A tyrosine on a β-strand, between a histidine and a threonine, marks the site addressed here on the DUF4352 domain-containing protein of Methanocella sp. CWC-04. The binder is a 126-residue nanobody, numbered sequentially along its chain. All structures and binding effects are model predictions, and experiments might show otherwise.

Target sequence: MCGCIGSGIARGEWGEVDGIKCKVVNVDTETIKDNKNTITVMLQNTRQDPVEFGTDCFRLNGKVQGQHYTPKSGSIKLNPGETKEYELDFSMVLFGKGAYESLEFLGPDKDGSAKYNLDQ

Starting nanobody sequence: QVQLQESGGGLVQAGGSLRLSCAASGNTSNILQTGWYRQAPGKERELVASILVFGGTNYADSVKGRFTISRDNAKNTVYLQMNSLKPEDTAVYYCAAVRVRNFGPTISVDDVNLYWGQGTQVTVSS

Predicted starting complex, target first:
């Protein structure tokens, strides 16, 4: 059963790595209003055990070849069945509209990949 | 610490051109990107254009085709060529630079510093 496997998962569509579902619900990487550039994800733990992982399980893939960014450090805790919004802070970099190709969720153990298309 | 000094602002008639310069000094190693931002009275600061260390450029939709960002590495200077200026381009223009602790295939936001210049006034009269 293959729902959203492969590159370019659309905004608002769920992907999954290692029992953790993720979707992109908001992207604000194009403005300097209050010096904020953020990507908000919704996360759901479909596992039977609690998970905790760092925000470095996400990376922002730039259109400039070979460059990846991780958000400001943080910790995300999800109890079994829990759904949580989390705001990933990329405020250090502002390239304007269309500068990023994708957000990637690597999973709680950084051993998988779900890519989310950030283009319109 | 990086110091940024803008120059080249001034008063110009609509349809005219100006070239802004942003000279960087101090610890200028590892600058990942440099950009121009502007703020008009009563408005929020907005991105105008940016240039990456690898050469990629980005522009606000409002300036595409009129403004060009470029870099002279020998002078540690980034330029904004502004053509076909309009009264709505009137603002204080700020240079900003993003310095990273180390380049690498992945850069954490935690390892980045953002530096701002003091700004230069651009006034476009009708």
């Amino acid at each position: 059963m293959c729902g959203c496997i492969g590159s370019g998962i659309a905004r608002g569509e769920w992907g999954e790595v290692d029992g953790i579902k993720c979707k992109v619900v908001n992207v604000d990487t194009e403005t300097i209003k209050d010096n904020k550039n953020t990507i908000t994800v919704m996360l759901q733990n479909t596992r039977q055990d609690p998970v905790e992982f760092g925000t470095d399980c996400f990376r922002l893939n730039g259109k400039v070849q070979g460059q990846h960014y991780t958000p400001k450090s943080g910790s995300i805790k999800l109890n079994p069945g829990e759904t949580k919004e989390y705001e990933l802070d990329f405020s250090m970099v502002l390239f304007g509209k269309g500068a990023y190709e994708s957000l990637e969720f690597l999973g709680p153990d950084k051993d998988g990949s779900a890519k989310y298309n950030l283009d319109q | 610490q990086v110091q940024l000094q803008e120059s080249g602002g001034g008063l110009v008639q609509a349809g005219g051109s100006l070239r802004l310069s942003c000279a960087a000094s101090g610890n200028t190693s590892n600058i990942l990107q440099t950009g121009w931002y502007r703020q008009a009275p009563g408005k929020e600061r907005e991105l105008v254009a940016s240039i990456l260390v690898f050469g990629g450029t980005n522009y606000a939709d409002s300036v595409k085709g009129r403004f060009t960002i470029s870099r002279d590495n020998a002078k540690n200077t980034v330029y904004l060529q502004m053509n076909s200026l309009k009264p709505e381009d009137t603002a204080v223009y700020y240079c900003a630079a993003v310095r990273v602790r180390n380049f690498g295939p992945t850069i954490s936001v935690d390892d980045v510093n953002l530096y701002w210049g003091q700004g230069t006034q651009v006034t476009v009269s009708s």

In the starting complex, CDR3 runs alongside that strand, with binder P105, I107 and V109 hydrogen-bonded, backbone to backbone, to target H68 or T70. Binder L32 and I107 rest against the tyrosine, target Y69, and binder D110 hydrogen-bonds to target S73. CDR2 meets target V64, while framework residue Y37 lies against target I32 and L94. Every substitution below is in the binder, and each variant is built on the best design so far.

Under S50L/N58Y/I107S, predicted affinity for the target goes down. The new leucine in CDR2 reaches target L94, and Y58 lies against target G98 and A99, hydrogen-bonding to the G98 backbone. In CDR3, S107 keeps the strand pairing and still touches target Y69, but binder P105 loses its backbone bond to target H68. Serine offers the ring less nonpolar surface than isoleucine, which may offset the added contacts, although no single substitution can be blamed.

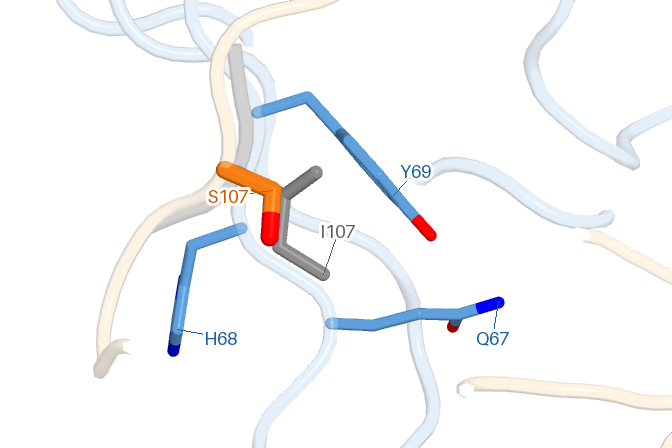
I107S beside target Q67, H68 and Y69, with the old side chain in gray, the new one in orange and target residues in blue. Only one of the repeated predictions is pictured each time, with dashes for its possible hydrogen bonds; the text follows the consensus of the predictions, so the two can differ.

In this model, L32R appears to leave the binder worse at binding the target. Leucine at this CDR1 position sits against target Y69, whereas arginine gives up that contact and only grazes target Q67. The likely cost is a nonpolar contact traded for a charge that finds no partner.

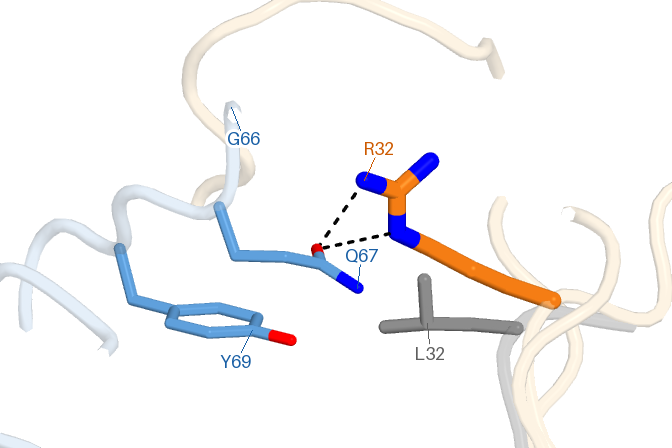
L32R with target G66, Q67 and Y69.

In comparison to the best design so far, the binder carrying L32I/V98I/S108D shows a loss of predicted affinity. Isoleucine at binder position 32 only brushes target Y69, which suggests that side-chain shape matters there as well as hydrophobicity. In CDR3, I98 gains contact with target V93, while D108 stays as marginal to target T70 and P71 as the serine was. The backbone bond from binder P105 to target H68 is again lost.

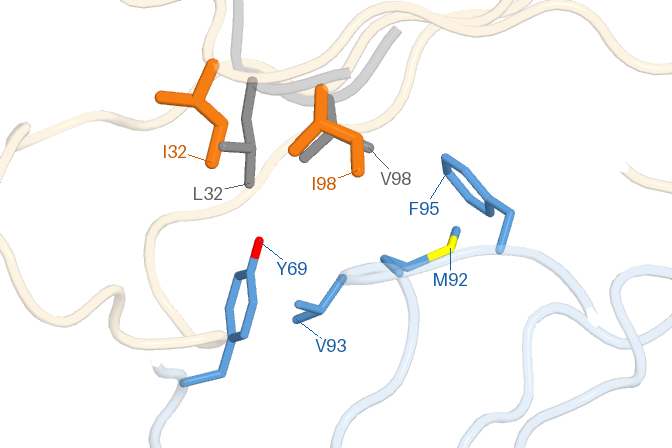
V98I and L32I with target Y69, M92, V93 and F95.

For F54H/I107N/V109L, the predicted effect on binding is strongly unfavorable. The model cannot place this variant reliably, so its contacts are unknown. Binder F54 had only skimmed target Q67, but I107 and V109 paired with the strand and met target Y69, P71 and F90 between them. Making one polar and enlarging the other could plausibly disrupt that segment.

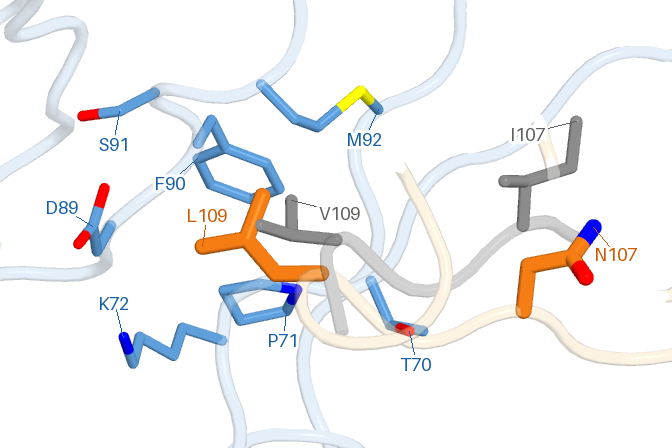
V109L and I107N, with the variant laid onto the earlier design's pose, near target T70, P71, K72 and D89 through M92.

Introduced into this binder, P105R is a neutral change for predicted binding. Arginine makes the same backbone hydrogen bond to target H68 as proline and adds no contact, so this CDR3 position seems to work through its main chain. The proline is retained.

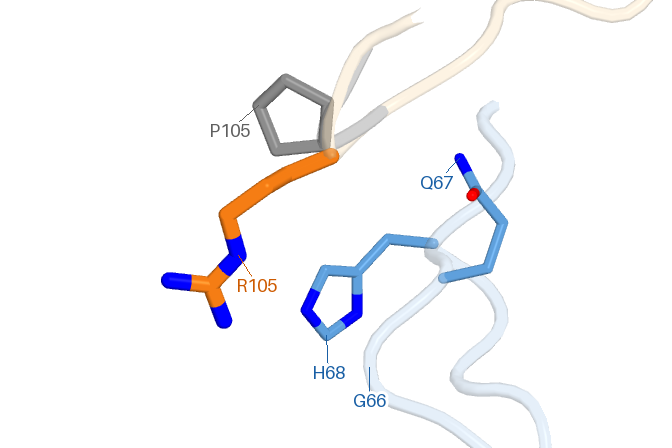
P105R with target G66, Q67 and H68.

With L32T/S108Y/D110R included, the binder is expected to fall far short of the best design so far. No dependable binding mode emerges. The variant replaces the leucine that met target Y69, adds a large ring beside target T70 and P71, and reverses the charge of the aspartate that bonded to target S73. Arginine could also be repelled by nearby target K72, but these effects cannot be separated.

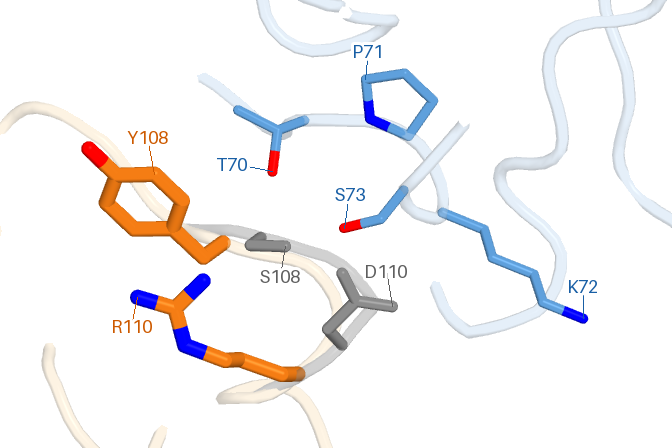
D110R and S108Y with target T70, P71, K72 and S73.

Under I107L, computed affinity goes down. Leucine preserves the backbone bonds to target H68 and T70, still meets Y69 and adds contact with Q67, so the contacts do not explain the loss. One possibility, consistent with the serine and asparagine variants, is that β-branched isoleucine better supports the extended backbone needed for strand pairing.

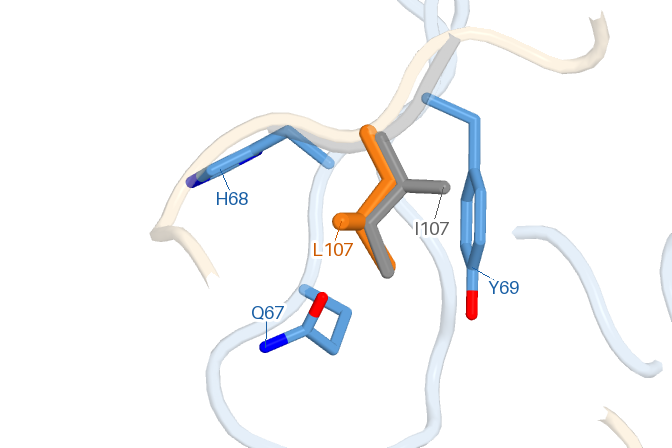
I107L with target Q67, H68 and Y69.

In this model, D110E appears to weaken binding. Aspartate hydrogen-bonds to both the backbone and the side chain of target S73, while glutamate keeps only the backbone bond. Binder V109 gains contact with target V93, apparently without compensating. Since the charge is unchanged, the shorter reach of aspartate probably fits this loop better.

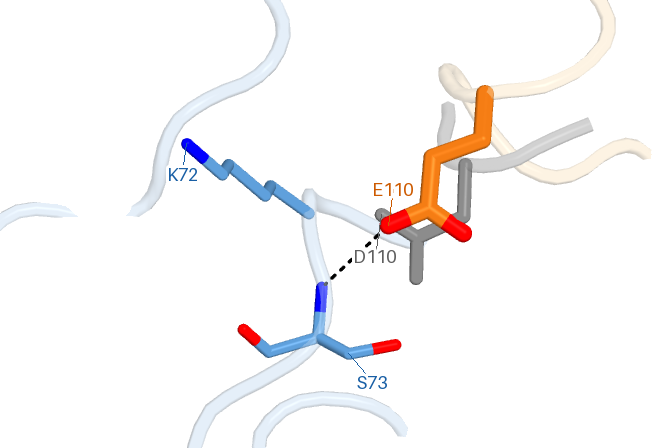
D110E with target K72 and S73.

Compared with the best design so far, the binder carrying L52Y shows a gain in predicted affinity. Leucine at this CDR2 position touches target V64, and tyrosine keeps that contact while extending to Q65. Binder P105 also gains a backbone hydrogen bond to target Q67. A broad ring with a polar tip seems well suited to a loop that mixes valine with glutamines. L52Y is carried forward.

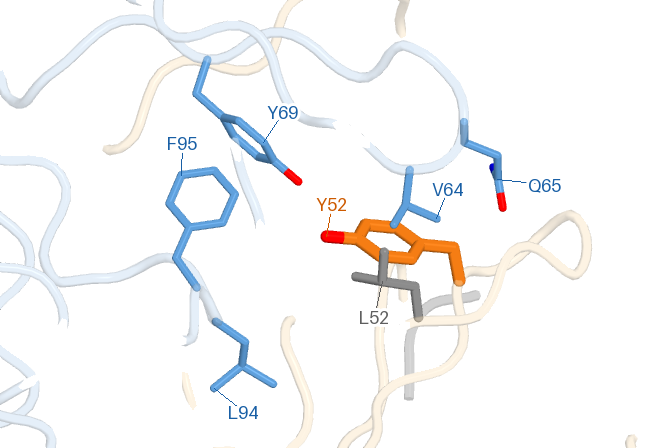
L52Y with target V64, Q65, Y69, L94 and F95.

For F54Q/G104K/V109A, the predicted effect on binding is favorable. In CDR2, Q54 makes less contact with target Q65 than phenylalanine did, and in CDR3, K104 keeps the backbone bond to target Q67 that glycine made. A109 still pairs with target T70 and touches P71 and K72, but no longer reaches F90 or M92. Meanwhile, binder T106 gains contact with target R59 and Y69. A smaller residue at 109 may let CDR3 settle along the strand, though the credit belongs to the set. All three substitutions join L52Y in the best design so far.

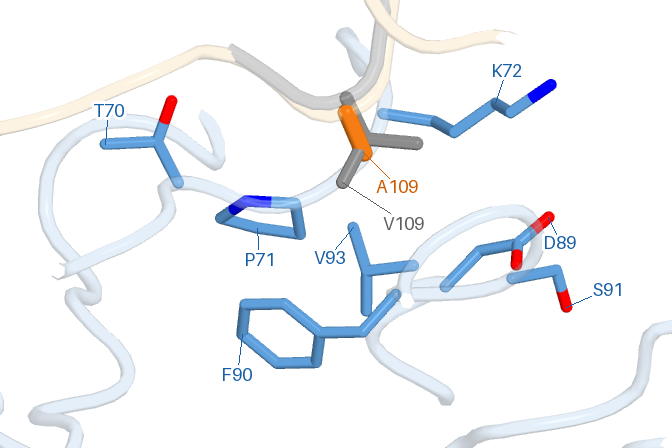
V109A with target T70, P71, K72, D89, F90, S91 and V93.

Introduced into this design, T106S/S108R/N113S is a major setback for predicted binding. S106 hydrogen-bonds to target H68 but lacks threonine's contacts with R59 and Y69, perhaps because the methyl group is gone. R108 only grazes target T70 and S73, and S113 loses a faint contact with target M92. CDR2 also loosens: binder Y52 leaves target Q65 and Q67, and binder G56 loses its backbone bond to Q65.

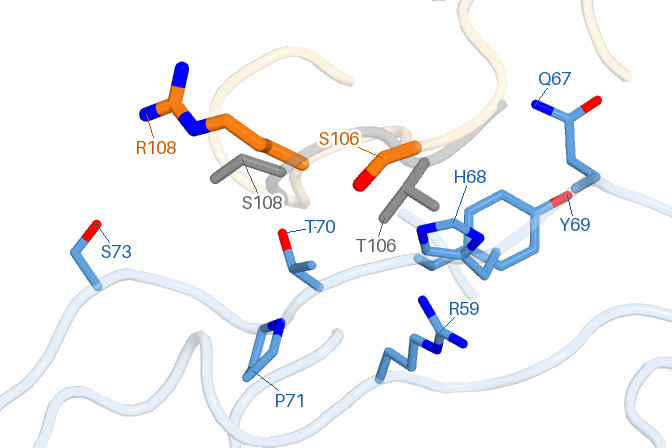
T106S and S108R with target R59, Q67 through P71 and S73.

As long as Y52L/K104T/A109Y is included, the binder is predicted to underperform the best design so far by a wide margin. L52 retains only target V64, while T104 preserves the backbone bond to target Q67. The large ring of Y109 adds contacts with target D89, S91 and M92, but the binder shifts on the target. Binder G56, N58 and T106 lose their contacts with target Q65, V64 and R59, respectively. Bulk at 109 may force this movement, although the loss of Y52 could also contribute.

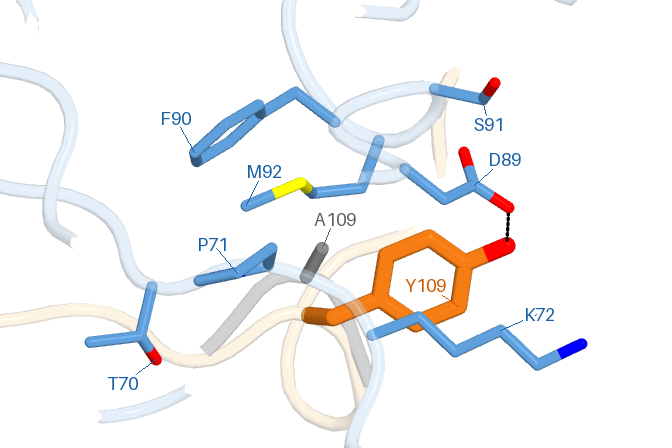
A109Y with target T70, P71, K72 and D89 through M92.

Under G56Y, predicted affinity goes down. The tyrosine rests against target V64, but the backbone bond that glycine made to Q65 disappears. Binder Y52 loses target Q65 and Q67, and binder N58 loses V64, while framework E44 gains a hydrogen bond to target T31. Glycine probably permits a close approach of CDR2 that a large side chain obstructs.

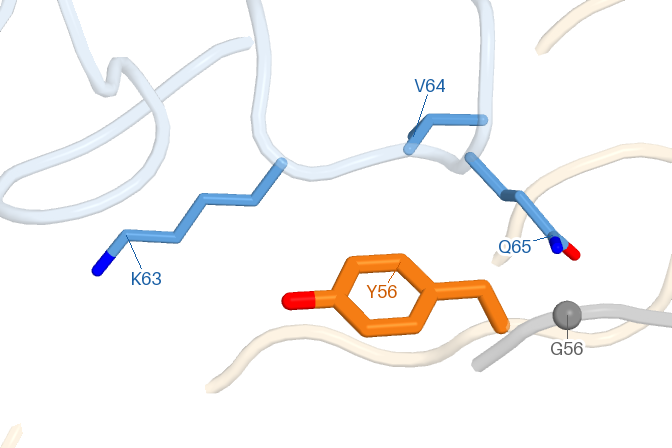
G56Y with target K63, V64 and Q65.

In this model, Y52L/Q54F/A109V appears to leave the binder worse at binding the target. It restores the starting residues everywhere except K104. L52 again touches only target V64, F54 finds no stable contact, and V109 reaches target F90 and V93 but leaves K72. Hydrogen bonds from binder Y37 to the target F95 backbone and from binder G56 to target Q65 are lost. K104 alone therefore does not appear to sustain the earlier gains.

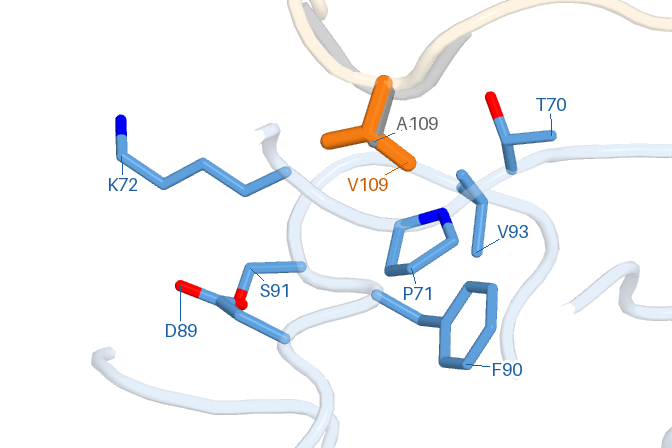
A109V with target T70, P71, K72, D89, F90, S91 and V93.

In comparison to the best design so far, the binder carrying T106E shows a loss of computed affinity. Glutamate forms a salt bridge with target R59 and touches H68 and T70, but gives up Y69. Binder A109 gains contact with target F90, while binder G56 and N58 lose their hold on target Q65 and V64. As the serine variant also suggests, threonine's compact fit against the strand may be worth more than a new polar interaction.

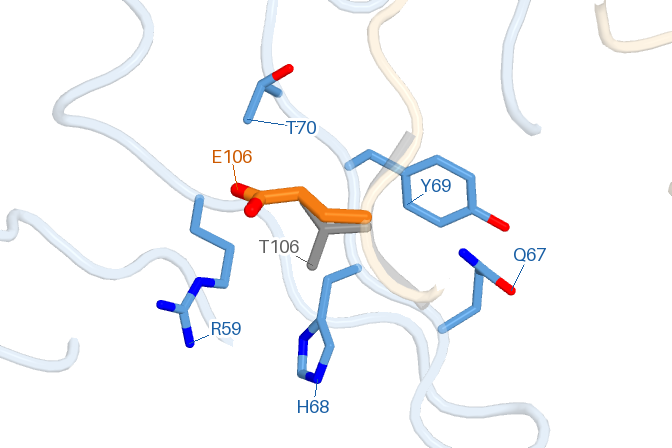
T106E with target R59 and Q67 through T70.

For T57I/D110Y/V112A, the predicted effect on binding is strongly unfavorable. Y110 makes no lasting contact, forfeiting the aspartate's hydrogen bonds to target S73 and its contact with K72. I57 loses a light touch on target V64, A112 still meets target M92, and CDR2 loses contacts with V64 and Q65. Removing the aspartate is a plausible main cause, given D110E, but is not isolated here.

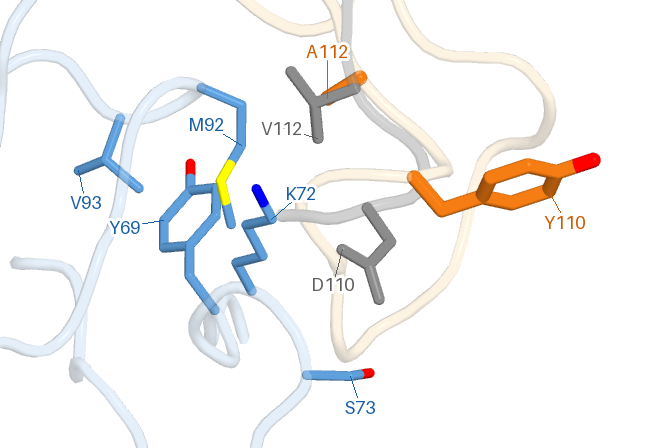
D110Y and V112A with target Y69, K72, S73, M92 and V93.

The best design overall carries L52Y/F54Q/G104K/V109A. It is predicted to bind far better than the starting nanobody, with moderate confidence in the modelled interface.

Final nanobody sequence: QVQLQESGGGLVQAGGSLRLSCAASGNTSNILQTGWYRQAPGKERELVASIYVQGGTNYADSVKGRFTISRDNAKNTVYLQMNSLKPEDTAVYYCAAVRVRNFKPTISADDVNLYWGQGTQVTVSS

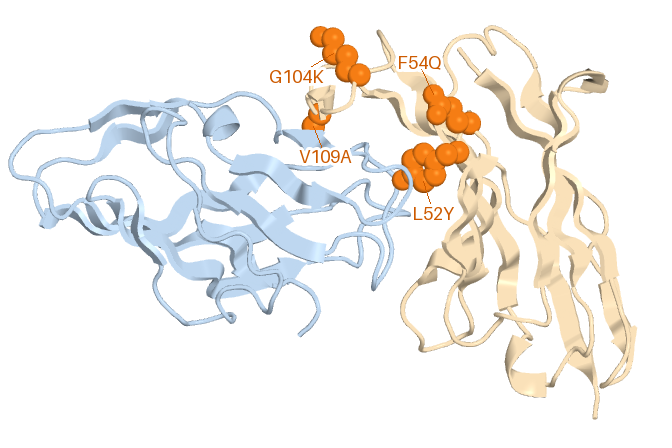
The whole final complex, with the target in pale blue, the binder in pale orange and side chains that differ from the start as orange spheres.

For this target, the predictions favor a CDR3 that pairs its backbone with target H68 and T70 while binder L32, T106 and I107 surround target Y69. That means leucine at binder position 32 and β-branched threonine and isoleucine at 106 and 107. Position 105 accepts proline or arginine, and a short acidic side chain at 110 best matches target S73. Alanine is the preferred residue at 109, though it is only tested alongside other changes. In CDR2, the predictions favor tyrosine at 52 across the target V64–Q67 loop and glycine at 56. Binder Y37, V112 and L114 cover the nonpolar patch around target M92 and L94, but their individual contributions are untested.

The changes to avoid, by these predictions, are bulk at binder position 56 and probably 109, lengthening or replacing D110, and any substitution that weakens the fit around target Y69. An added salt bridge or aromatic contact is not expected to help when it costs CDR2 its hold on the neighboring target loop.